# Designing a minibinder for a bacterial DUF4287 domain-containing protein

Target, a bacterial DUF4287 domain-containing protein: MTEKKSGFRRISDAAVREKTGKNWPEWFAELDKFCTPPKGHALIASHLERYHGLSPWWAQAVTIRWEWERGLRK

Starting binder: SEEKEELIAELREIKERNPDALEVMRDIAEAVVDRLNSPRTAEVLEKIFNRQARRLSSGASAEVVREEFLAEVEALILQ

This is the structural model for those sequences.
Amino acid sequence: MTEKKSGFRRISDAAVREKTGKNWPEWFAELDKFCTPPKGHALIASHLERYHGLSPWWAQAVTIRWEWERGLRK
Amino acid sequence: SEEKEELIAELREIKERNPDALEVMRDIAEAVVDRLNSPRTAEVLEKIFNRQARRLSSGASAEVVREEFLAEVEALILQ
């Protein structure tokens, strides 16, 4: 199984805070709560756009990074 | 450059193997950010991504969005 490139994993705490208002630990805590019970990628991204006001770009970036952090994405 | 042509070939393959527009755009964006390591390129790419994602949400066809996104990203890489 081929390891996926980690482009979005390289985004720093400072960069994500500047663009979204939260650093990575804060986003992870938020998504841990939302994903109890588990949710799929599309629903997570949609939630981030609708209820946290993220752009499509940042919704994808935050979702992907959380999935990697929780062992749900390769 | 050779590096840019290799990247463009990779992006075309990403588009060809997946009919879903958002997945294609996401995978293309990741590849570009990883390879080019340019803050200016990433900023422009984000704007392209957001515009095409909003078009998709507004009912644009997945085929059109996939084709146009790739074309815009190729232009960005080659400038």

All structures and binding outcomes here are computer predictions, not measurements.

## The binder's helices 2 and 3

Problem: What do R26H and D34Y, both in helix 2, do to the starting binder?

Solution: The pair is predicted to be deleterious and is dropped. Arg26 packs on the target's Ile64, near the like-charged Arg73; histidine avoids that repulsion and adds packing on Phe8 and Gln60. Tyr34, however, trades a salt bridge with the target's Arg10 for packing on Lys5, which may outweigh the gain.

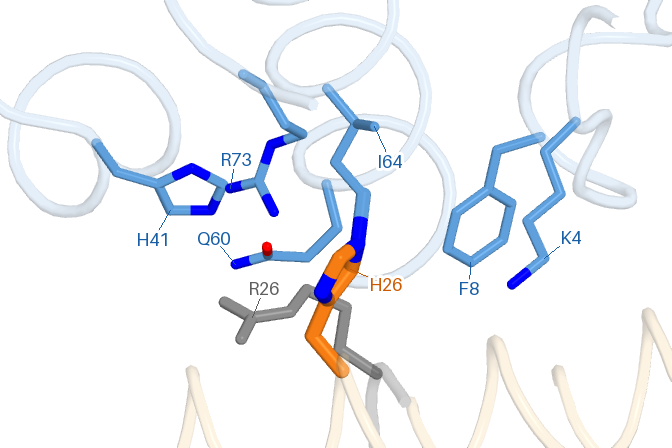
R26H near the target's Phe8, Gln60, Ile64 and Arg73, with the old side chain gray, the new one orange and target residues blue. Each close-up shows one of several predicted models, with close polar atoms joined by dashes; the text follows the consensus of the predictions, so the two can differ.

Problem: How does the starting binder fare with R35Y in helix 2 and E46V and R54H in helix 3?

Solution: The predicted effect is strongly deleterious, with no reliable binding pose, so the start stands. Arg35 has no lasting contact, but Glu46 packs on the target's Trp57 and hydrogen-bonds to Trp58, while Arg54 rests against Pro56. Valine's side chain cannot make that hydrogen bond, one plausible cause.

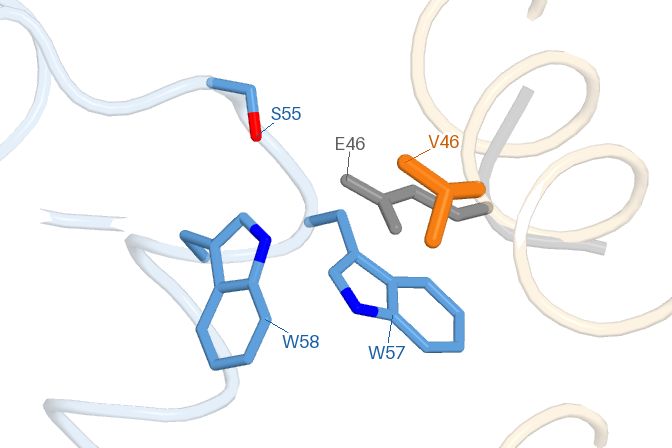
E46V, overlaid on the earlier pose, by the target's Ser55, Trp57 and Trp58.

Problem: What follows from L22I and V33L in helix 2, with L56H in helix 3?

Solution: This set is predicted to be beneficial and becomes the best design so far. Ile22 settles against the target's Gln60, which leucine only grazes. Leu33 reaches the target's Trp57, whereas the shorter valine lies on Gly7. Position 56 makes no lasting contact either way, so improved packing from helix 2 is the likelier explanation.

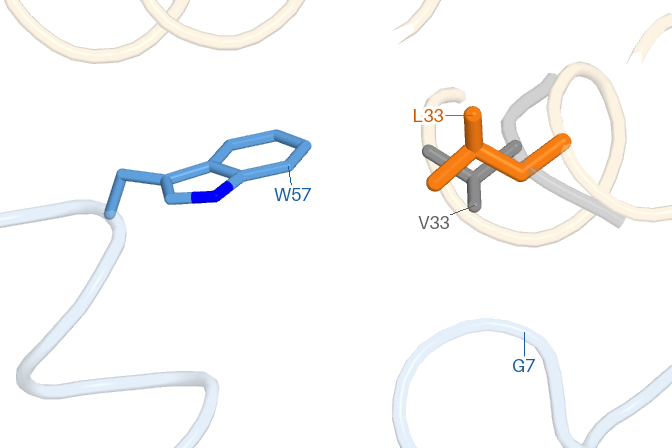
V33L beside the target's Gly7 and Trp57.

Problem: What happens when R26S and D34S put serines in helix 2?

Solution: Together they are predicted to be beneficial, and both are carried forward. In the best design so far, Arg26 touches the target's Phe8, His41, Gln60 and Ile64 but sits near Arg73. Serine keeps only the hydrogen bond to Gln60 and sheds the repulsion. Ser34 hydrogen-bonds to the target's Gly7 backbone, replacing aspartate's packing on Lys4.

Smaller side chains may let the helix sit closer: the binder's Ala29 and Glu30 gain contacts with the target's Phe8, and Glu30 also with Trp68.

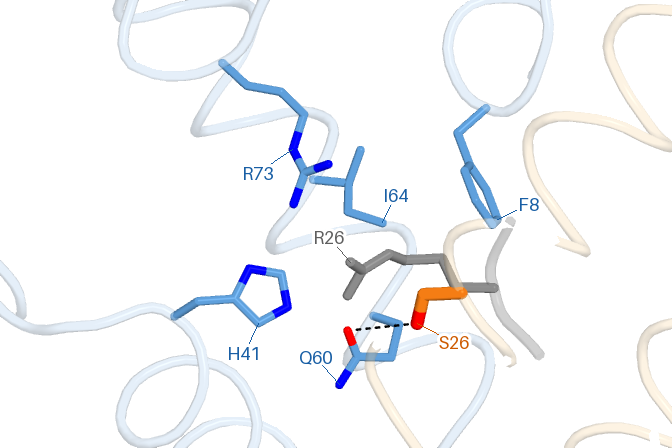
R26S among the target's Phe8, His41, Gln60, Ile64 and Arg73.

Problem: What is the effect of S26D in helix 2 with R54Q in helix 3?

Solution: Strongly deleterious is the prediction, and neither is kept. No dependable pose emerges. Aspartate puts a charge where Ser26 hydrogen-bonds to the target's Gln60, and glutamine shortens the side chain lying on its Pro56. Either could be responsible.

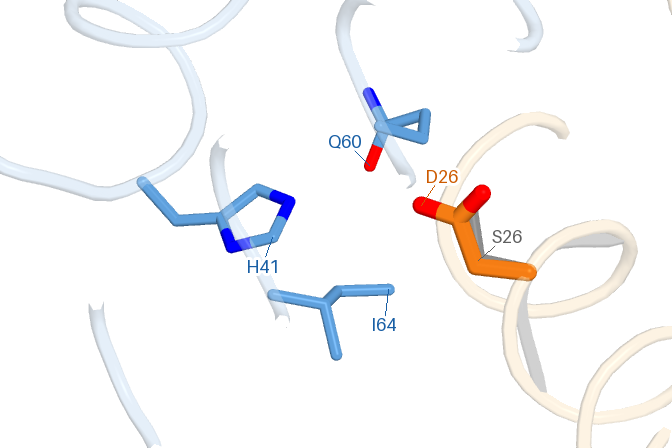
S26D, overlaid on the earlier pose, near the target's His41, Gln60 and Ile64.

## Around the target's Gly7 loop

Problem: How do L33N in helix 2, N37Q in the following loop and N50T in helix 3 perform?

Solution: They are predicted to be highly deleterious and are discarded. The model cannot place this binder with confidence. A polar residue replaces Leu33, which covers the target's Gly7, Phe8 and Trp57. The other mutations alter the reach of asparagines that hydrogen-bond to the target's Arg10 and Trp57 backbone, so blame cannot be assigned.

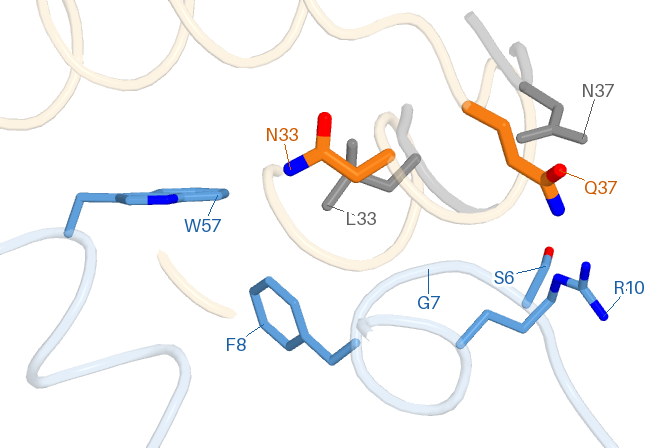
L33N and N37Q near the target's Gly7, Phe8, Arg10 and Trp57.

Problem: What comes of E30K and S34D in helix 2, alongside R54V in helix 3?

Solution: The combination is predicted to be strongly deleterious and is set aside. Glu30 packs on the target's Gly7, Phe8 and Trp68 and hydrogen-bonds to the Phe8 backbone; lysine retains only Trp68, probably because it cannot accept a hydrogen bond. Asp34 keeps the bond to the target's Gly7 and adds packing on Lys5. Val54 no longer holds the target's Pro56, and the binder's Ala29 leaves Phe8.

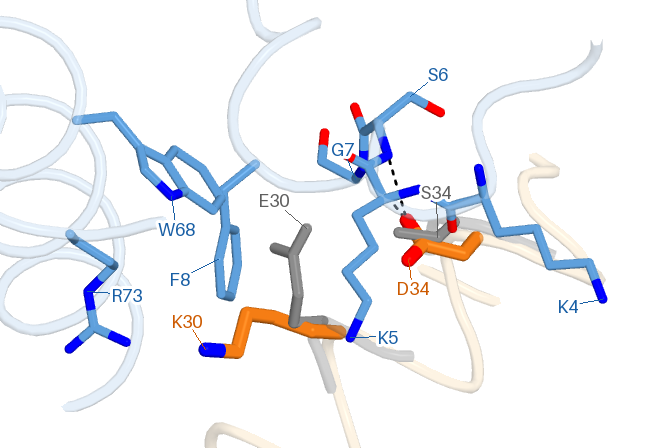
E30K and S34D by the target's Lys5, Gly7, Phe8 and Trp68.

Problem: What about I22M and L33V in helix 2, plus S58A in helix 3?

Solution: These are predicted to be deleterious, so the best design so far stays. Met22 still packs on the target's Gln60, and position 58 remains out of contact. Val33 keeps the target's Gly7 and gains a backbone hydrogen bond to Arg10, but loses Phe8 and Trp57. The binder's Ala29 also leaves Phe8. This lost aromatic packing seems to outweigh a new salt bridge from the binder's Asp27 to the target's Arg73.

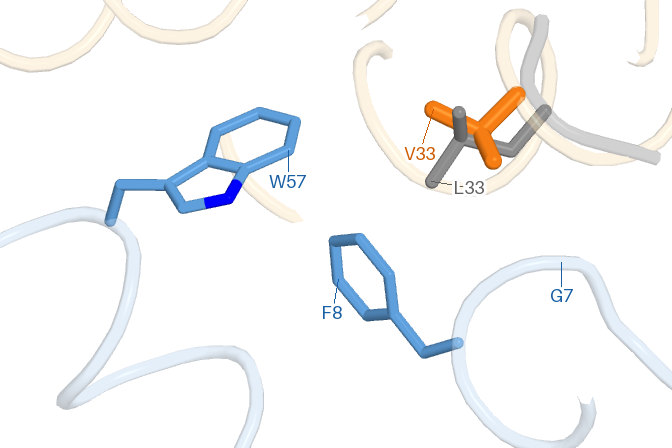
L33V beside the target's Gly7, Phe8 and Trp57.

Problem: What if L33V is paired with its helix 2 neighbor S34D?

Solution: The pairing is predicted to be severely deleterious and is not adopted. Val33 again gives up the target's Phe8 and Trp57. Asp34 exchanges the hydrogen bond to the target's Gly7 for packing on Ser6 and a salt bridge with Arg10. The binder's Ala29 loses its packing on Phe8, and Glu30 its hydrogen bond there. A close fit to this stretch apparently matters more than a charge pair.

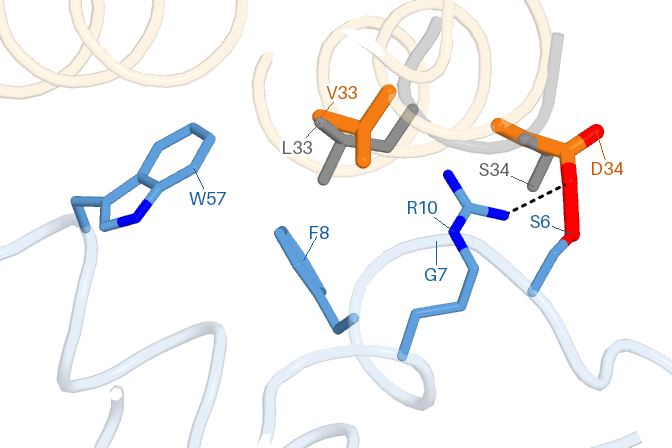
L33V and S34D near the target's Gly7, Phe8, Arg10 and Trp57.

Problem: How does the binder respond to L33M in helix 2 with A53V and R54I in helix 3?

Solution: A strongly deleterious effect is predicted, and all are dropped. Met33 keeps the target's Gly7 and Trp57, but both it and the binder's Ala29 miss Phe8. Val53 packs on the target's Pro56 as alanine does, while Ile54 loses that contact. Hydrophobic character alone seems insufficient; shape and reach probably count too.

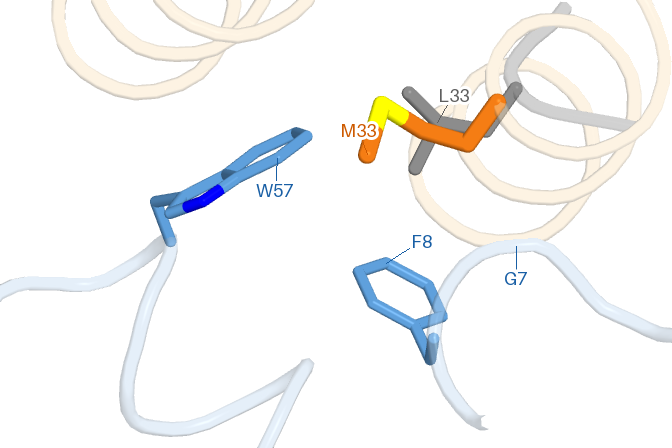
L33M beside the target's Gly7, Phe8 and Trp57.

## Near the target's Glu49, Trp57 and Arg10

Problem: What do S57R in helix 3 and V64T in helix 4 change?

Solution: They are predicted to be neutral and are not retained. Neither original residue has a lasting contact, nor does Thr64. Arg57 forms a salt bridge with the target's Glu49, but exposed charge pairs often add little because water competes for both partners.

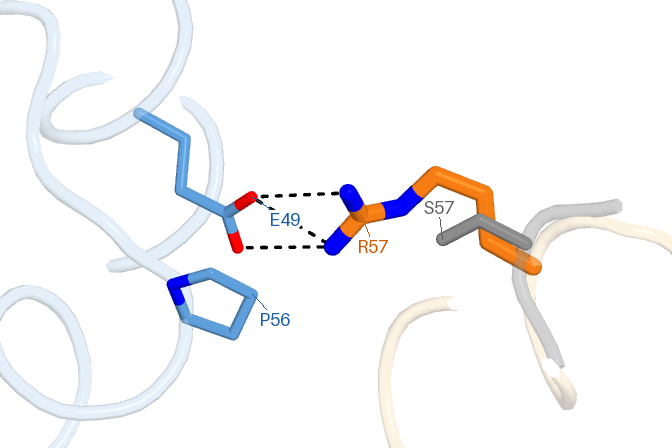
S57R near the target's Glu49 and Pro56.

Problem: What results from E23K and A29G in helix 2, with E43D in helix 3?

Solution: The trio is predicted to be beneficial and becomes the best design so far. Positions 23 and 43 begin without lasting contacts. Asp43 now forms a salt bridge with the target's Lys19, while Lys23 sits near the like-charged Arg73. Gly29 gives up alanine's packing on the target's Phe8 and only brushes Trp57.

Removing that methyl group may let helix 2 resettle. The binder's Glu30 switches from packing on the target's Trp68 to hydrogen-bonding with it, and Ser34 gains packing on Ser6 and a backbone hydrogen bond to Arg10. No single mutation can be credited.

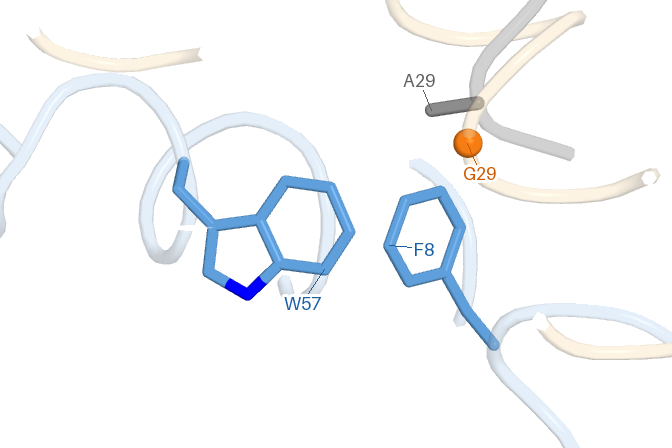
A29G beside the target's Phe8 and Trp57.

Problem: What is the effect of the loop mutations N18S and L36G?

Solution: The prediction is neutral, leaving the best design so far unchanged. Neither position starts with a lasting contact, and only Gly36 grazes the target, at Arg10. The binder's Asn37 stops packing on Arg10, Asp43 loses its salt bridge, and Lys23 leaves the target's Arg73. These changes may be minor or may cancel.

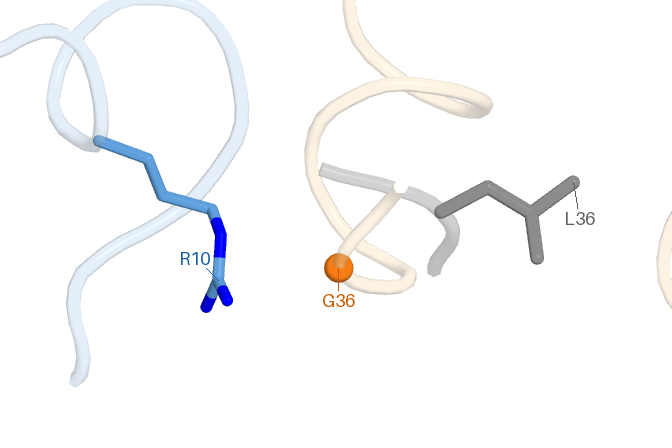
L36G near the target's Arg10.

## Along the binder's helices

Problem: How do I22L, S26N and S34A, all in helix 2, fare?

Solution: They are predicted to be strongly deleterious and are rejected. Leu22 loosens the packing on the target's Gln60, though Asn26 keeps serine's hydrogen bond and adds packing on Gln60 and Ile64. Ala34, lacking a hydroxyl, loses the target's Ser6 and Gly7 and merely skims Arg10. The binder's Glu30 swaps its hydrogen bond from Trp68 to Ser6, and Asp43 loses its salt bridge. A poorer fit to the target's loop is a plausible cause.

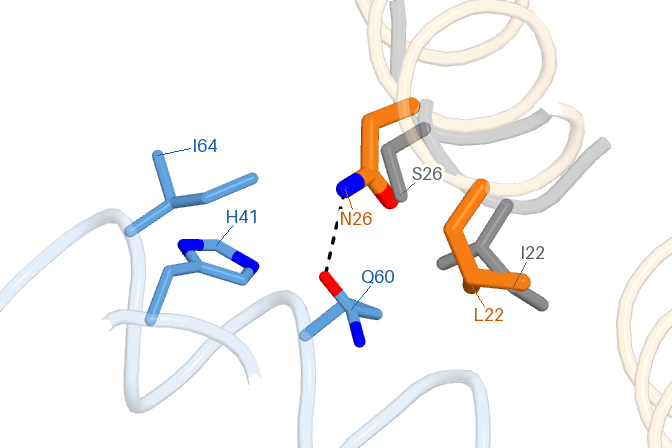
S26N and I22L near the target's His41, Gln60 and Ile64.

Problem: What do K15V in helix 1 and Q52L in helix 3 do?

Solution: This pair is predicted to be neutral and is not kept. Neither position has a lasting target contact before or after, so the added hydrophobic groups probably find nothing on the target to cover.

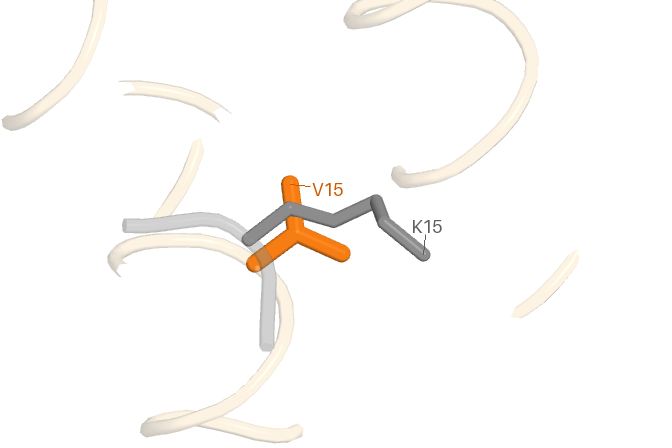
K15V, with no target residue close enough to draw.

Problem: What happens with S26A and L33K in helix 2 and R54M in helix 3?

Solution: The result is predicted to be highly deleterious, and the mutations are dropped. Ala26 touches the target's Gln60 without a hydrogen bond. Lys33 keeps the target's Gly7, Phe8 and Arg10 but trades Trp57 for Ile11, and Met54 loses Pro56. The binder's Glu30 shifts from Gly7 to Ser6 and loses its Trp68 hydrogen bond, while Asp43 leaves Lys19. The damage may be spread across both helices.

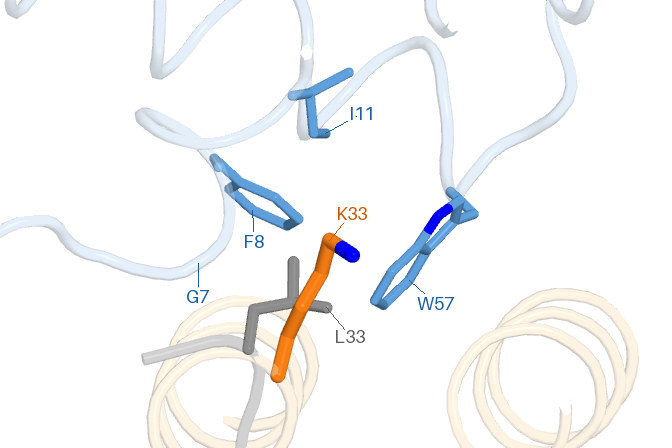
L33K among the target's Gly7, Phe8, Ile11 and Trp57.

Problem: What follows from I22K and S34H in helix 2, with E46K in helix 3?

Solution: A severely deleterious outcome is predicted, so none is adopted. There is no trustworthy pose to inspect. Lys22 puts a charge where isoleucine packs on the target's Gln60, and histidine may crowd the loop that Ser34 fits. Lys46 reverses the charge of a glutamate that packs on the target's Trp57 and Trp58 and hydrogen-bonds to the latter.

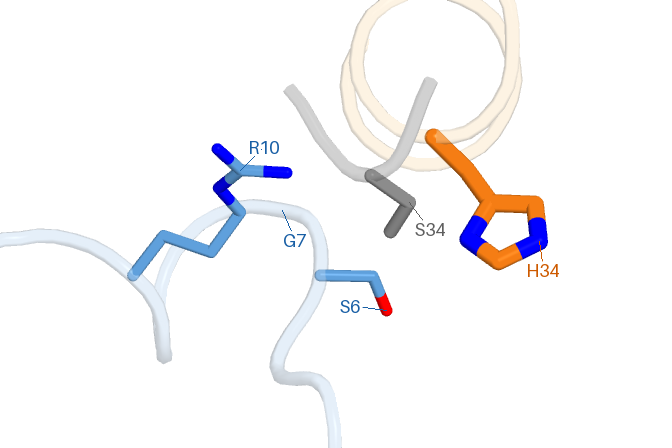
S34H near the target's Ser6, Gly7 and Arg10.

## The whole interface

The best design overall comes from round 12 and carries L22I, E23K, R26S, A29G, V33L, D34S, E43D and L56H. It has a confidently modelled interface and is predicted to bind far better than the start.

Final binder: SEEKEELIAELREIKERNPDAIKVMSDIGEAVLSRLNSPRTADVLEKIFNRQARRHSSGASAEVVREEFLAEVEALILQ

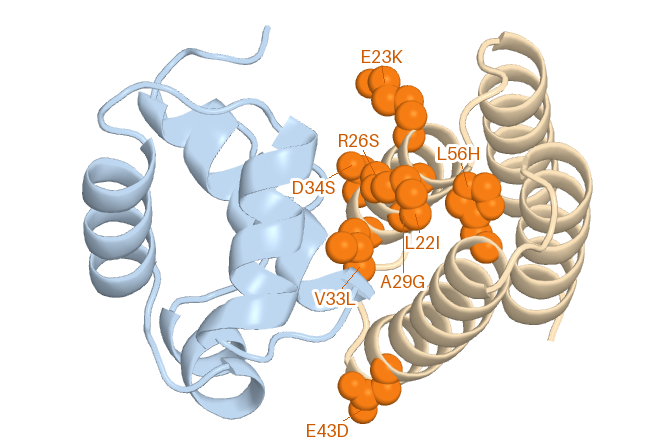
The final complex, with the target pale blue, the binder pale orange and side chains that differ from the start as orange spheres.

On the binder's helix 2, the predictions favor Leu33 spanning the target's Gly7, Phe8 and Trp57, and Glu30 hydrogen-bonding to the Phe8 backbone and Trp68. Small hydroxyl side chains suit position 26, facing the target's Gln60, and position 34, facing its Gly7 loop. Ile22 adds packing on Gln60, and Asn37, just past the helix, rests on Arg10.

On helix 3, they favor keeping Leu45, Phe49 and Ala53 as a hydrophobic surface over the target's Pro56 and Trp57. Glu46 and Asn50 supply hydrogen bonds to Trp58 and the Trp57 backbone, and long Arg54 lies on Pro56.

The predictions disfavor replacing Arg54, Glu46 or Leu33, reversing the charge at 30, or exchanging the serines at 26 and 34, although each was tested only alongside other mutations. Added salt bridges are unreliable gains, and appear a poor trade for a close fit against the target's Gly7, Phe8 and Trp57.